# Replacements in an antibody Fv directed at an AraC family regulator

The target is an AraC family transcriptional regulator from Actinomycetes.

Target sequence: MERLAEPITLADMASHANVSVRTFTRRFRDEVGTSPGRWLIRQRVDLARHLLETTDWPIDLVAHRAGFGTGVSLRQHLHGAIGVTPQAYRRTFRPTPVGGPAQ

Starting Fv, numbered sequentially along each chain: VH: EVQLVESGGGVVQPGGSLRLSCVASGFTFSNYDMNWVRQAPGKGLEWVAFVSYDGNQKYYAESVRGRFTISRDDSKNTVFLQMDSLRPEDTAIYYCAKEPDPGSPYPGQFIFDHWGQGTLVTVSS VL: QSALTQPASVSGSPGQSITISCTGTTSDIGGLDFVSWYQQHPGKAPKAIIFDVTKRPSGISNRFSGSKFGNTASLTISGLQAEDEADYYCAALSSNALTLFGGGTKVTVL

Predicted structure:
Amino acid sequence: MERLAEPITLADMASHANVSVRTFTRRFRDEVGTSPGRWLIRQRVDLARHLLETTDWPIDLVAHRAGFGTGVSLRQHLHGAIGVTPQAYRRTFRPTPVGGPAQ
Amino acid sequence: EVQLVESGGGVVQPGGSLRLSCVASGFTFSNYDMNWVRQAPGKGLEWVAFVSYDGNQKYYAESVRGRFTISRDDSKNTVFLQMDSLRPEDTAIYYCAKEPDPGSPYPGQFIFDHWGQGTLVTVSS
Amino acid sequence: QSALTQPASVSGSPGQSITISCTGTTSDIGGLDFVSWYQQHPGKAPKAIIFDVTKRPSGISNRFSGSKFGNTASLTISGLQAEDEADYYCAALSSNALTLFGGGTKVTVL
Repeated sequence: MERLAEPITLADMASHANVSVRTFTRRFRDEVGTSPGRWLIRQRVDLARHLLETTDWPIDLVAHRAGFGTGVSLRQHLHGAIGVTPQAYRRTFRPTPVGGPAQ
Repeated sequence: EVQLVESGGGVVQPGGSLRLSCVASGFTFSNYDMNWVRQAPGKGLEWVAFVSYDGNQKYYAESVRGRFTISRDDSKNTVFLQMDSLRPEDTAIYYCAKEPDPGSPYPGQFIFDHWGQGTLVTVSS
Repeated sequence: QSALTQPASVSGSPGQSITISCTGTTSDIGGLDFVSWYQQHPGKAPKAIIFDVTKRPSGISNRFSGSKFGNTASLTISGLQAEDEADYYCAALSSNALTLFGGGTKVTVL
């Protein structure tokens, strides 16, 4: 994974490689084992999980910084990937307060 | 070419107000998060405020919370900083700075990749 | 909100390597990889030289490198040149969604 300072689209990547978007997608799948779009979603989900583990950011900010735009989009993709809500996922990394309510 | 041009600085008395503007060009403004960063004369950089591309998320440094308001008008490619109840310690050059598109293939970048040249605010009696 | 700690100054001779430290907390640096570095020449706006701890924006010399160990991020300038004489600032996006800057380090080339 190369570092980037500017936005890059699938079309930008394909143009850099001097091929069509369809040809780029096929070559990416052959080399990486999944489509560029599915791979990007996976990267965004992984980042969102890390942010949920390590920050107190509101869910909407986590979604924003992970590239999902909205909390609704994050919830849909996280549920699709690991079967839980962002709040439920975050709860597994937080100590239960002493004397607090039961789960 | 990405350009950010701040304006609205000047001399104001303590307790006064100013509104800074930062006009953007050379990129699709509505896709990018924007920040204000200030630098007091002879001092270091201090982050002031953040607004997300859709205007729905705003964060402020503790030193300005409750006195400053960041906003954006995408029809004018402009980010604003409304500064109320100004204090002498607010004297600084105010820069606007842009972050990368958060929806890019490489989300989670943290960088102020372009800066304006700044506008000077002087708060003195 | 705590500021990030940098040395006030660092100096080196042409051709040497220097390192600038930037120390925060687990909430600022240790637990997250949202650290960037900025170079500022007198009278100029800051310019990004490192982001996400180790990455260089396009056009930045590979003489600049970044790293992190524990709660301390570091900027290393190898092959020091006269034009590297400037002020350097680290920044971090904290777990509380606030951006912090270090106090700045003046680099002097002897």

All structures and effects on binding are computed, not measured.

## The heavy-chain loops and CDR-L3

Assuming the binder acquires VH Y53H + VH S104Q + VL G31T + VL L93S, the complex is predicted to be far less stable. Originally, VH Y53 rests against target H64, the VH S104 backbone hydrogen-bonds to target R44, VL G31 grazes target H50 and T54, and VL L93 meets target W57 and R65. The mutant cannot be placed reliably, so the cause is unresolved. The starting design remains the template, the best design so far, from which each mutant is made.

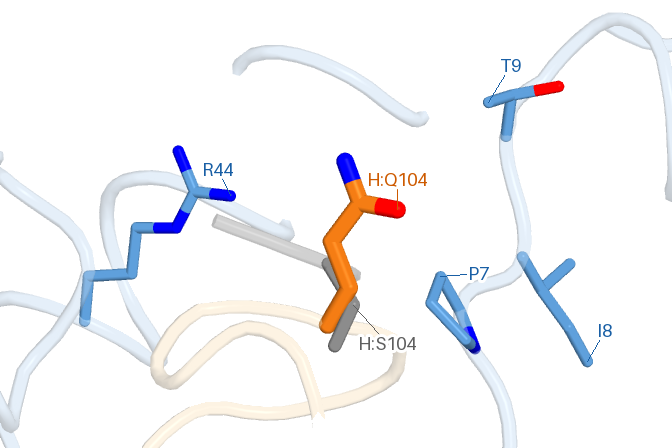
VH S104Q overlaid on the template pose near target P7, I8, T9 and R44, with the old side chain gray, the new one orange and target residues blue. Only one of the repeated predictions is pictured each time, with dashes for its possible hydrogen bonds; a bond that most other predictions lack is treated as absent in the text.

The binder bearing VH Y32M + VH Y106A + VL G31S + VL L93S is expected to engage the target far less tightly than the template does. VH Y32 has no persistent contact, whereas VH Y106 lies against target M1, L4 and I8. Shortening both VH Y106 and VL L93 plausibly removes nonpolar packing, although no dependable pose confirms this.

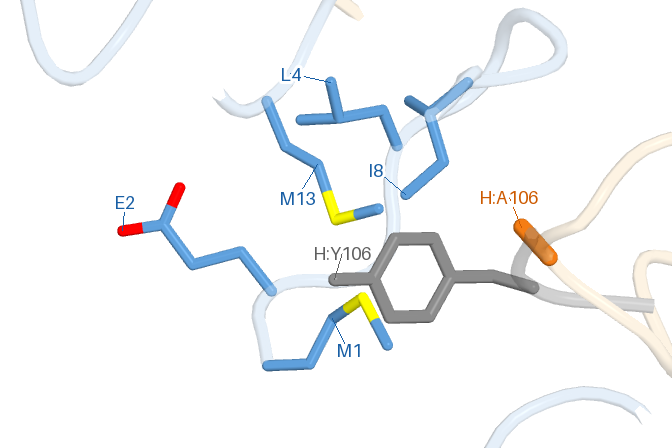
VH Y106A with target M1, E2, L4, I8 and M13.

For VH D101W + VH Q109M, the computed result is approximate parity with the template. VH W101 packs against target E6 and P7, where aspartate only brushed P7. VH M109 trades a hydrogen bond to the target L4 backbone for packing on that residue, and VH P105 loses target L40. These changes may offset one another, and neither replacement is kept.

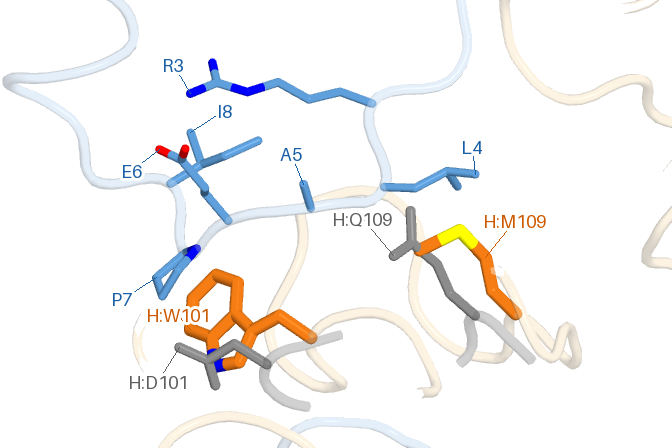
VH D101W + VH Q109M with target R3, L4, A5, E6, P7 and I8.

The VL S94V + VL S95W mutant looks, in the model, like a far worse binder than the template. Both serines hydrogen-bond through their backbones to target W57, and VL S95 also touches target T55 and bonds to the D56 backbone. Larger side chains may not fit this close approach, but the mutant's pose is uncertain.

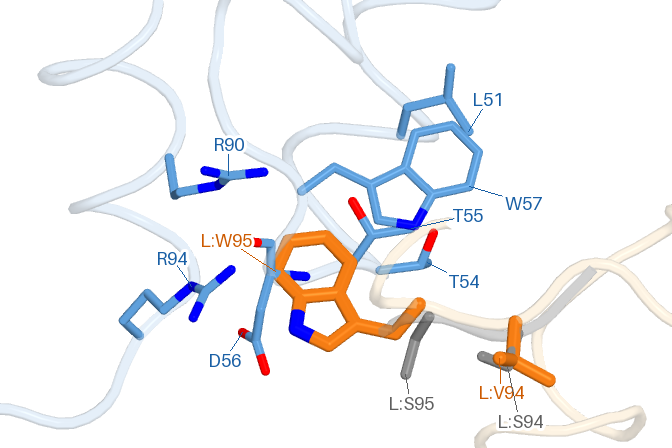
VL S94V + VL S95W overlaid on the template pose near target L51, T54, T55, D56, W57, R90 and R94.

Following VH P107V + VL A97L, the Fv is predicted to bind much more weakly. In the template, VH P107 sits against target R44, L47 and A66, and VL A97 against target W57. Altered loop shape or crowding beside the tryptophan could be responsible, and no reliable structure distinguishes them.

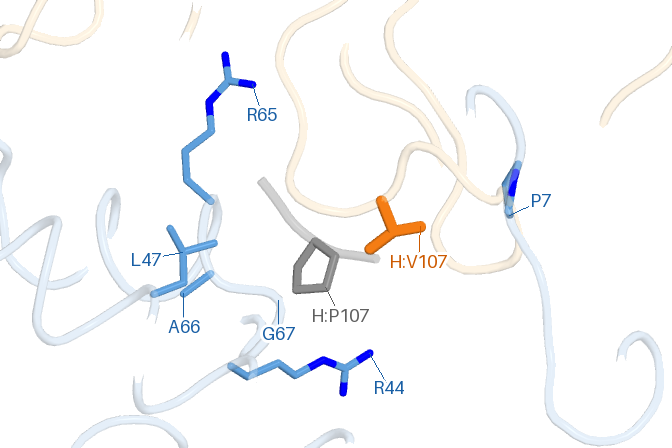
VH P107V overlaid on the template pose near target P7, R44, L47, R65, A66 and G67.

Against the template, VH Y53W + VH G103D + VH G108N + VL N96S loses heavily on predicted affinity. VH Y53 originally contacts target H64, and VL N96 skims target W57. The backbones of VH G103 and VH G108 hydrogen-bond to target R44 and R65, respectively. Glycine permits backbone shapes that other residues resist, which may matter here, though the mutant has no trustworthy pose.

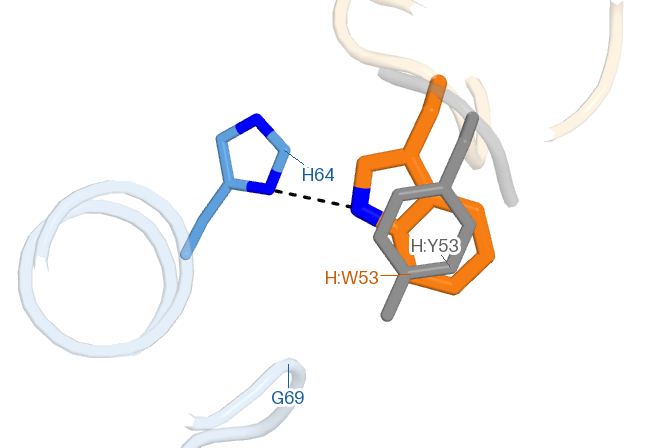
VH Y53W with target H64 and G69.

Assuming the binder acquires VH P107M + VH Q109Y, the modelled complex is far less stable. The pair removes the proline beside target R44, L47 and A66 and the glutamine bonded to the target L4 backbone. The new side chains cannot be located with confidence, and neither can be blamed alone.

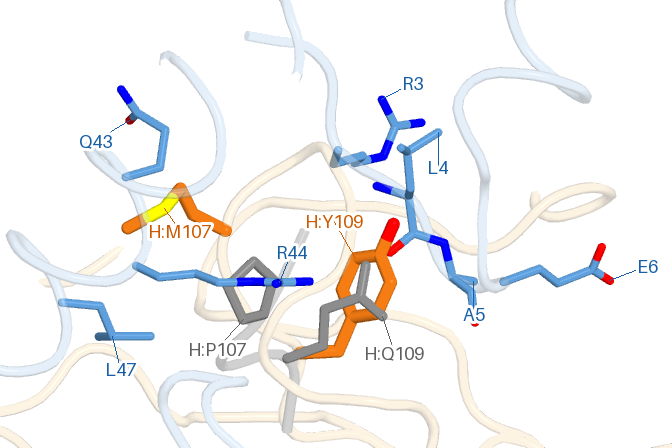
VH P107M + VH Q109Y overlaid on the template pose near target R3, L4, A5, E6, Q43, R44 and L47.

## The CDR-H3 tip and the light-chain loops

The binder bearing VH G103Q + VL D28N is predicted to engage the target more tightly than the template does, and becomes the new template. VH Q103 keeps the backbone hydrogen bond to target R44, while VL position 28 has no lasting contact before or after. VH P105 loses target L40 and VH P107 loses target L47, so these contacts do not explain the gain.

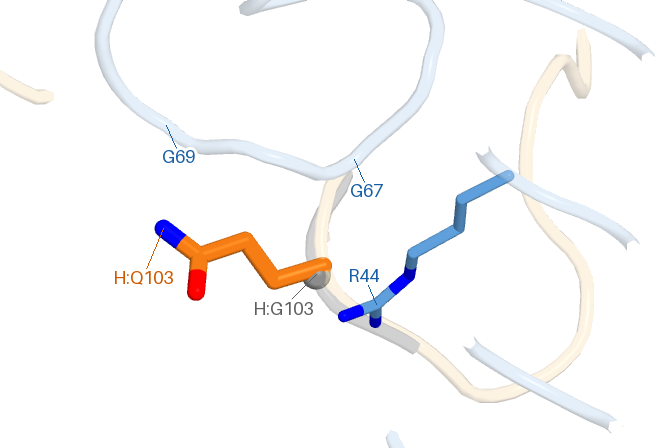
VH G103Q with target R44, G67 and G69.

When binding is computed for VL R56P + VL S94I, the result is a loss relative to the template. VL I94 preserves the backbone bond to target W57, VL position 56 stays out of steady contact, and VH P107 regains target L47. The contacts offer no clear cause.

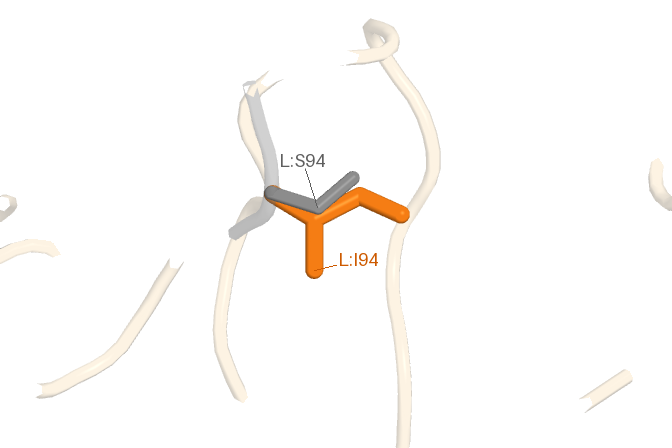
VL S94I, with no target residue close enough to be drawn.

The VL F34S + VL P57T + VL S58L + VL S95Y mutant looks like a far worse binder in the prediction. In the template, VL F34 covers target L51 and W57, VL S58 touches target E2 and bonds to its backbone, and VL P57 has no steady partner. Losing the aromatic ring, or enlarging VL S95 beside target T55, D56 and W57, could be costly, but the pose is unresolved.

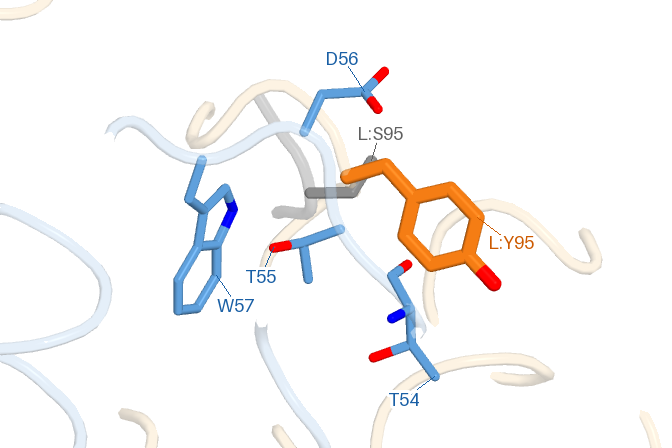
VL S95Y with target T54, T55, D56 and W57.

Following VH Y106K + VL G31R, the Fv is expected to bind more strongly, and both replacements enter the template. VL R31 packs against target T54, which glycine hardly reached, while VH K106 gives up the tyrosine's remaining contact with target I8. VH P107 regains target L47 and VH P102 leaves target H64. The arginine's reach may help, although its effect is not isolated.

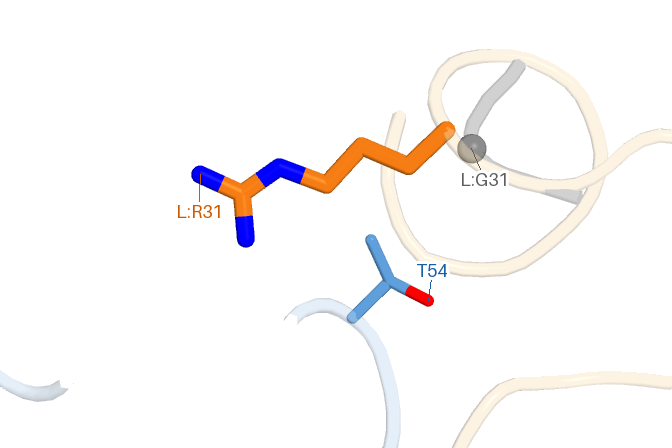
VL G31R with target T54.

Against the template, VH S104A + VH K106N roughly ties on predicted affinity and is not retained. VH A104 loses the backbone bond to target R44 and only grazes target P7 and R44. Neither residue at VH position 106 holds a contact. The tie suggests that the lost bond and the lysine contribute little here.

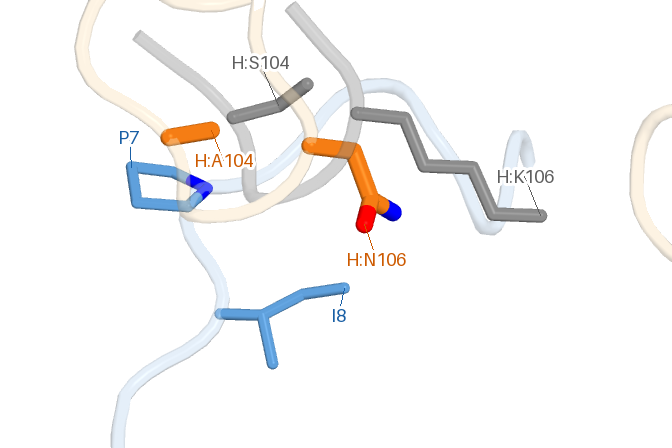
VH S104A + VH K106N with target P7 and I8.

## The surface around target L47, W57 and R65

Assuming the binder acquires VH N31K + VH Q103F + VH K106Y + VL L93P, the complex is predicted to be less stable. VH F103 keeps the glutamine's backbone bond to target R44 and packing on G67, adding target P7 and G69. VH positions 31 and 106 remain without steady contact. VL P93 retains target W57 but loses R65, and VH P107 leaves target R44 and L47. These losses may outweigh the additions, which include VH P102 on target H64 and VH F110 on target L51.

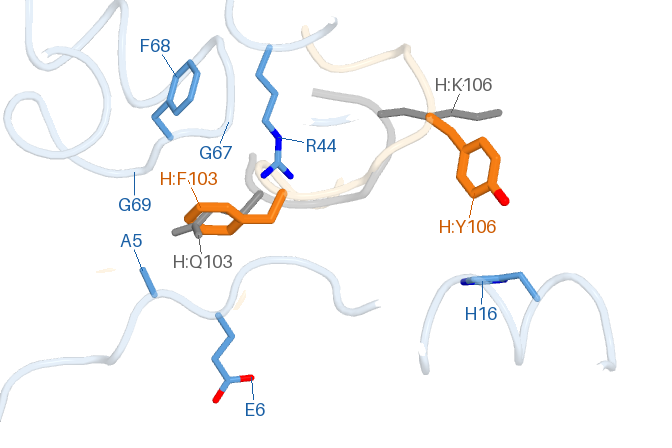
VH Q103F + VH K106Y with target A5, E6, H16, R44, G67, F68 and G69.

The binder bearing VH Q103G + VL L93P is modelled to engage the target far less tightly than the template does. VH G103 loses both the bond to target R44 and the packing on G67. VL P93 again misses target R65, VH G108 loses its bond to that residue, and VH P107 leaves target L47. New VH F110 contacts with target L51 and R65 apparently do not compensate. Because glycine made the R44 bond in the starting design, that loss probably depends on context.

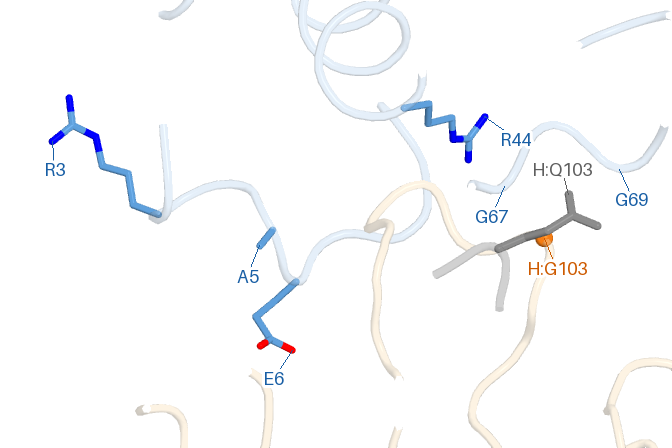
VH Q103G with target R3, A5, E6, R44, G67 and G69.

For VH S30A + VH G108D, computed binding shows a loss relative to the template. VH position 30 has no persistent contact either way. VH D108 exchanges the backbone bond to target R65 for packing on target L47, a nonpolar neighbour likely to suit a carboxylate poorly. VH S104 and VH P107 also lose target R44 and VL R31 loses target T54, although VH P102 regains target H64.

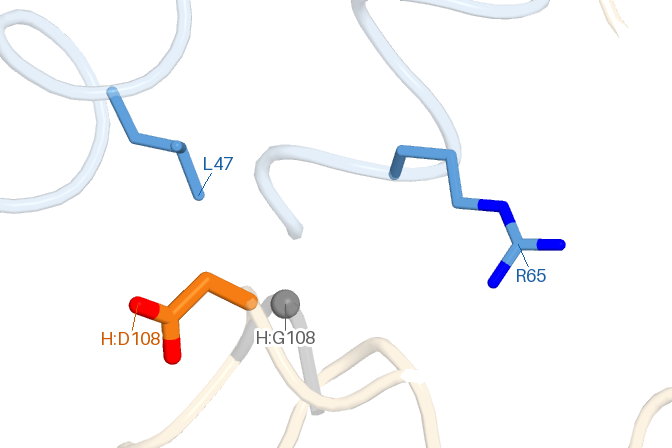
VH G108D with target L47 and R65.

The VH G108P + VL L93Q mutant looks like a worse binder in the model. VH P108, which has no backbone amide hydrogen to donate, loses the bond to target R65. Polar VL Q93 only brushes target W57 and R65, where leucine packed. The pose shifts, with VH P107 leaving target R44 and L47 and VH Q57 bonding to the target L61 backbone.

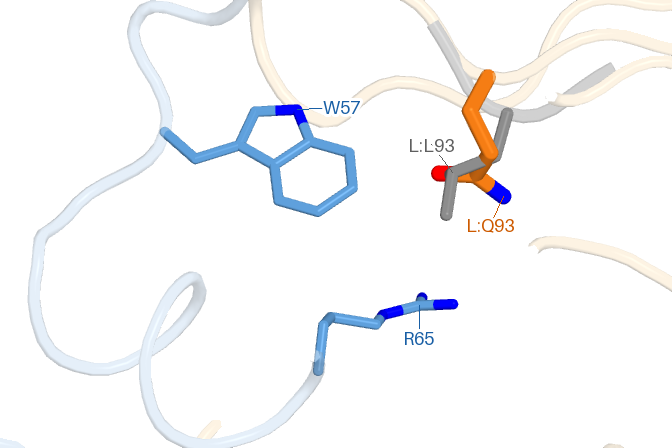
VL L93Q with target W57 and R65.

Against the template, VH Y32H + VH Q57L + VH P107M + VL T99W wins on predicted affinity and is kept. VH L57 extends the glutamine's contact with target L61 to D60 and H64, and VH M107 adds target L40 and Q43 to the proline's R44 and L47. VL W99 newly grazes target R65, while VH position 32 stays out of steady contact. VH F50 and VH F110 gain target R65, and VL L32 gains target T54. Broader packing plausibly outweighs the backbone bonds lost by VH S104, VH G108 and VL S95. VH P107M fares far worse alongside VH Q109Y in the starting design, so methionine does not guarantee a gain.

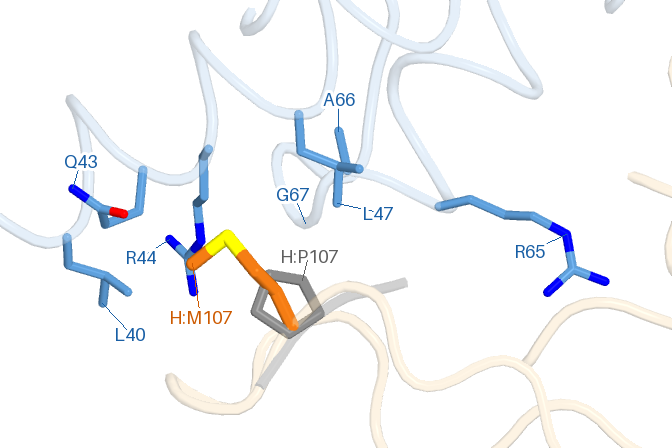
VH P107M with target L40, Q43, R44, L47, R65, A66 and G67.

## The whole interface

The best design carries VH Y32H + VH Q57L + VH G103Q + VH Y106K + VH P107M + VL D28N + VL G31R + VL T99W. It is predicted to bind far better than the starting design, with moderate confidence in the modelled interface.

Final sequence: VH: EVQLVESGGGVVQPGGSLRLSCVASGFTFSNHDMNWVRQAPGKGLEWVAFVSYDGNLKYYAESVRGRFTISRDDSKNTVFLQMDSLRPEDTAIYYCAKEPDPQSPKMGQFIFDHWGQGTLVTVSS VL: QSALTQPASVSGSPGQSITISCTGTTSNIGRLDFVSWYQQHPGKAPKAIIFDVTKRPSGISNRFSGSKFGNTASLTISGLQAEDEADYYCAALSSNALWLFGGGTKVTVL

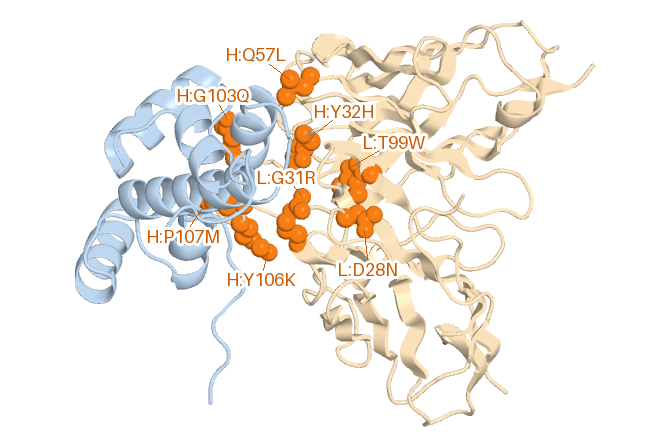
The final complex, with the target pale blue, the binder pale orange and side chains that differ from the start as orange spheres.

The predictions favor nonpolar coverage of the target's helices and of target W57. Leucine at VH 57, with VH Y53 and VH Y59, covers target D60, L61 and H64, while flexible methionine at VH 107 reaches target L40, Q43, R44 and L47. Aromatic VL F34 and VH F110, aliphatic VL L93 and small VL A97 surround target W57. Polar anchoring comes from the hydrogen bond of VH D33 to target H64 and the salt bridge of VH E99 with target R65, neither tested by replacement. Long polar side chains at VH 103 and VL 31 accompany gains, and VH 106 appears tolerant.

The predictions disfavor serine, proline or glutamine at VL 93, bulkier residues in place of VL S94 and VL S95, and the replacements tried for VH G108. Each of these occurs only in mutants that lose, but always with other replacements, so the preferences at individual positions remain inferences.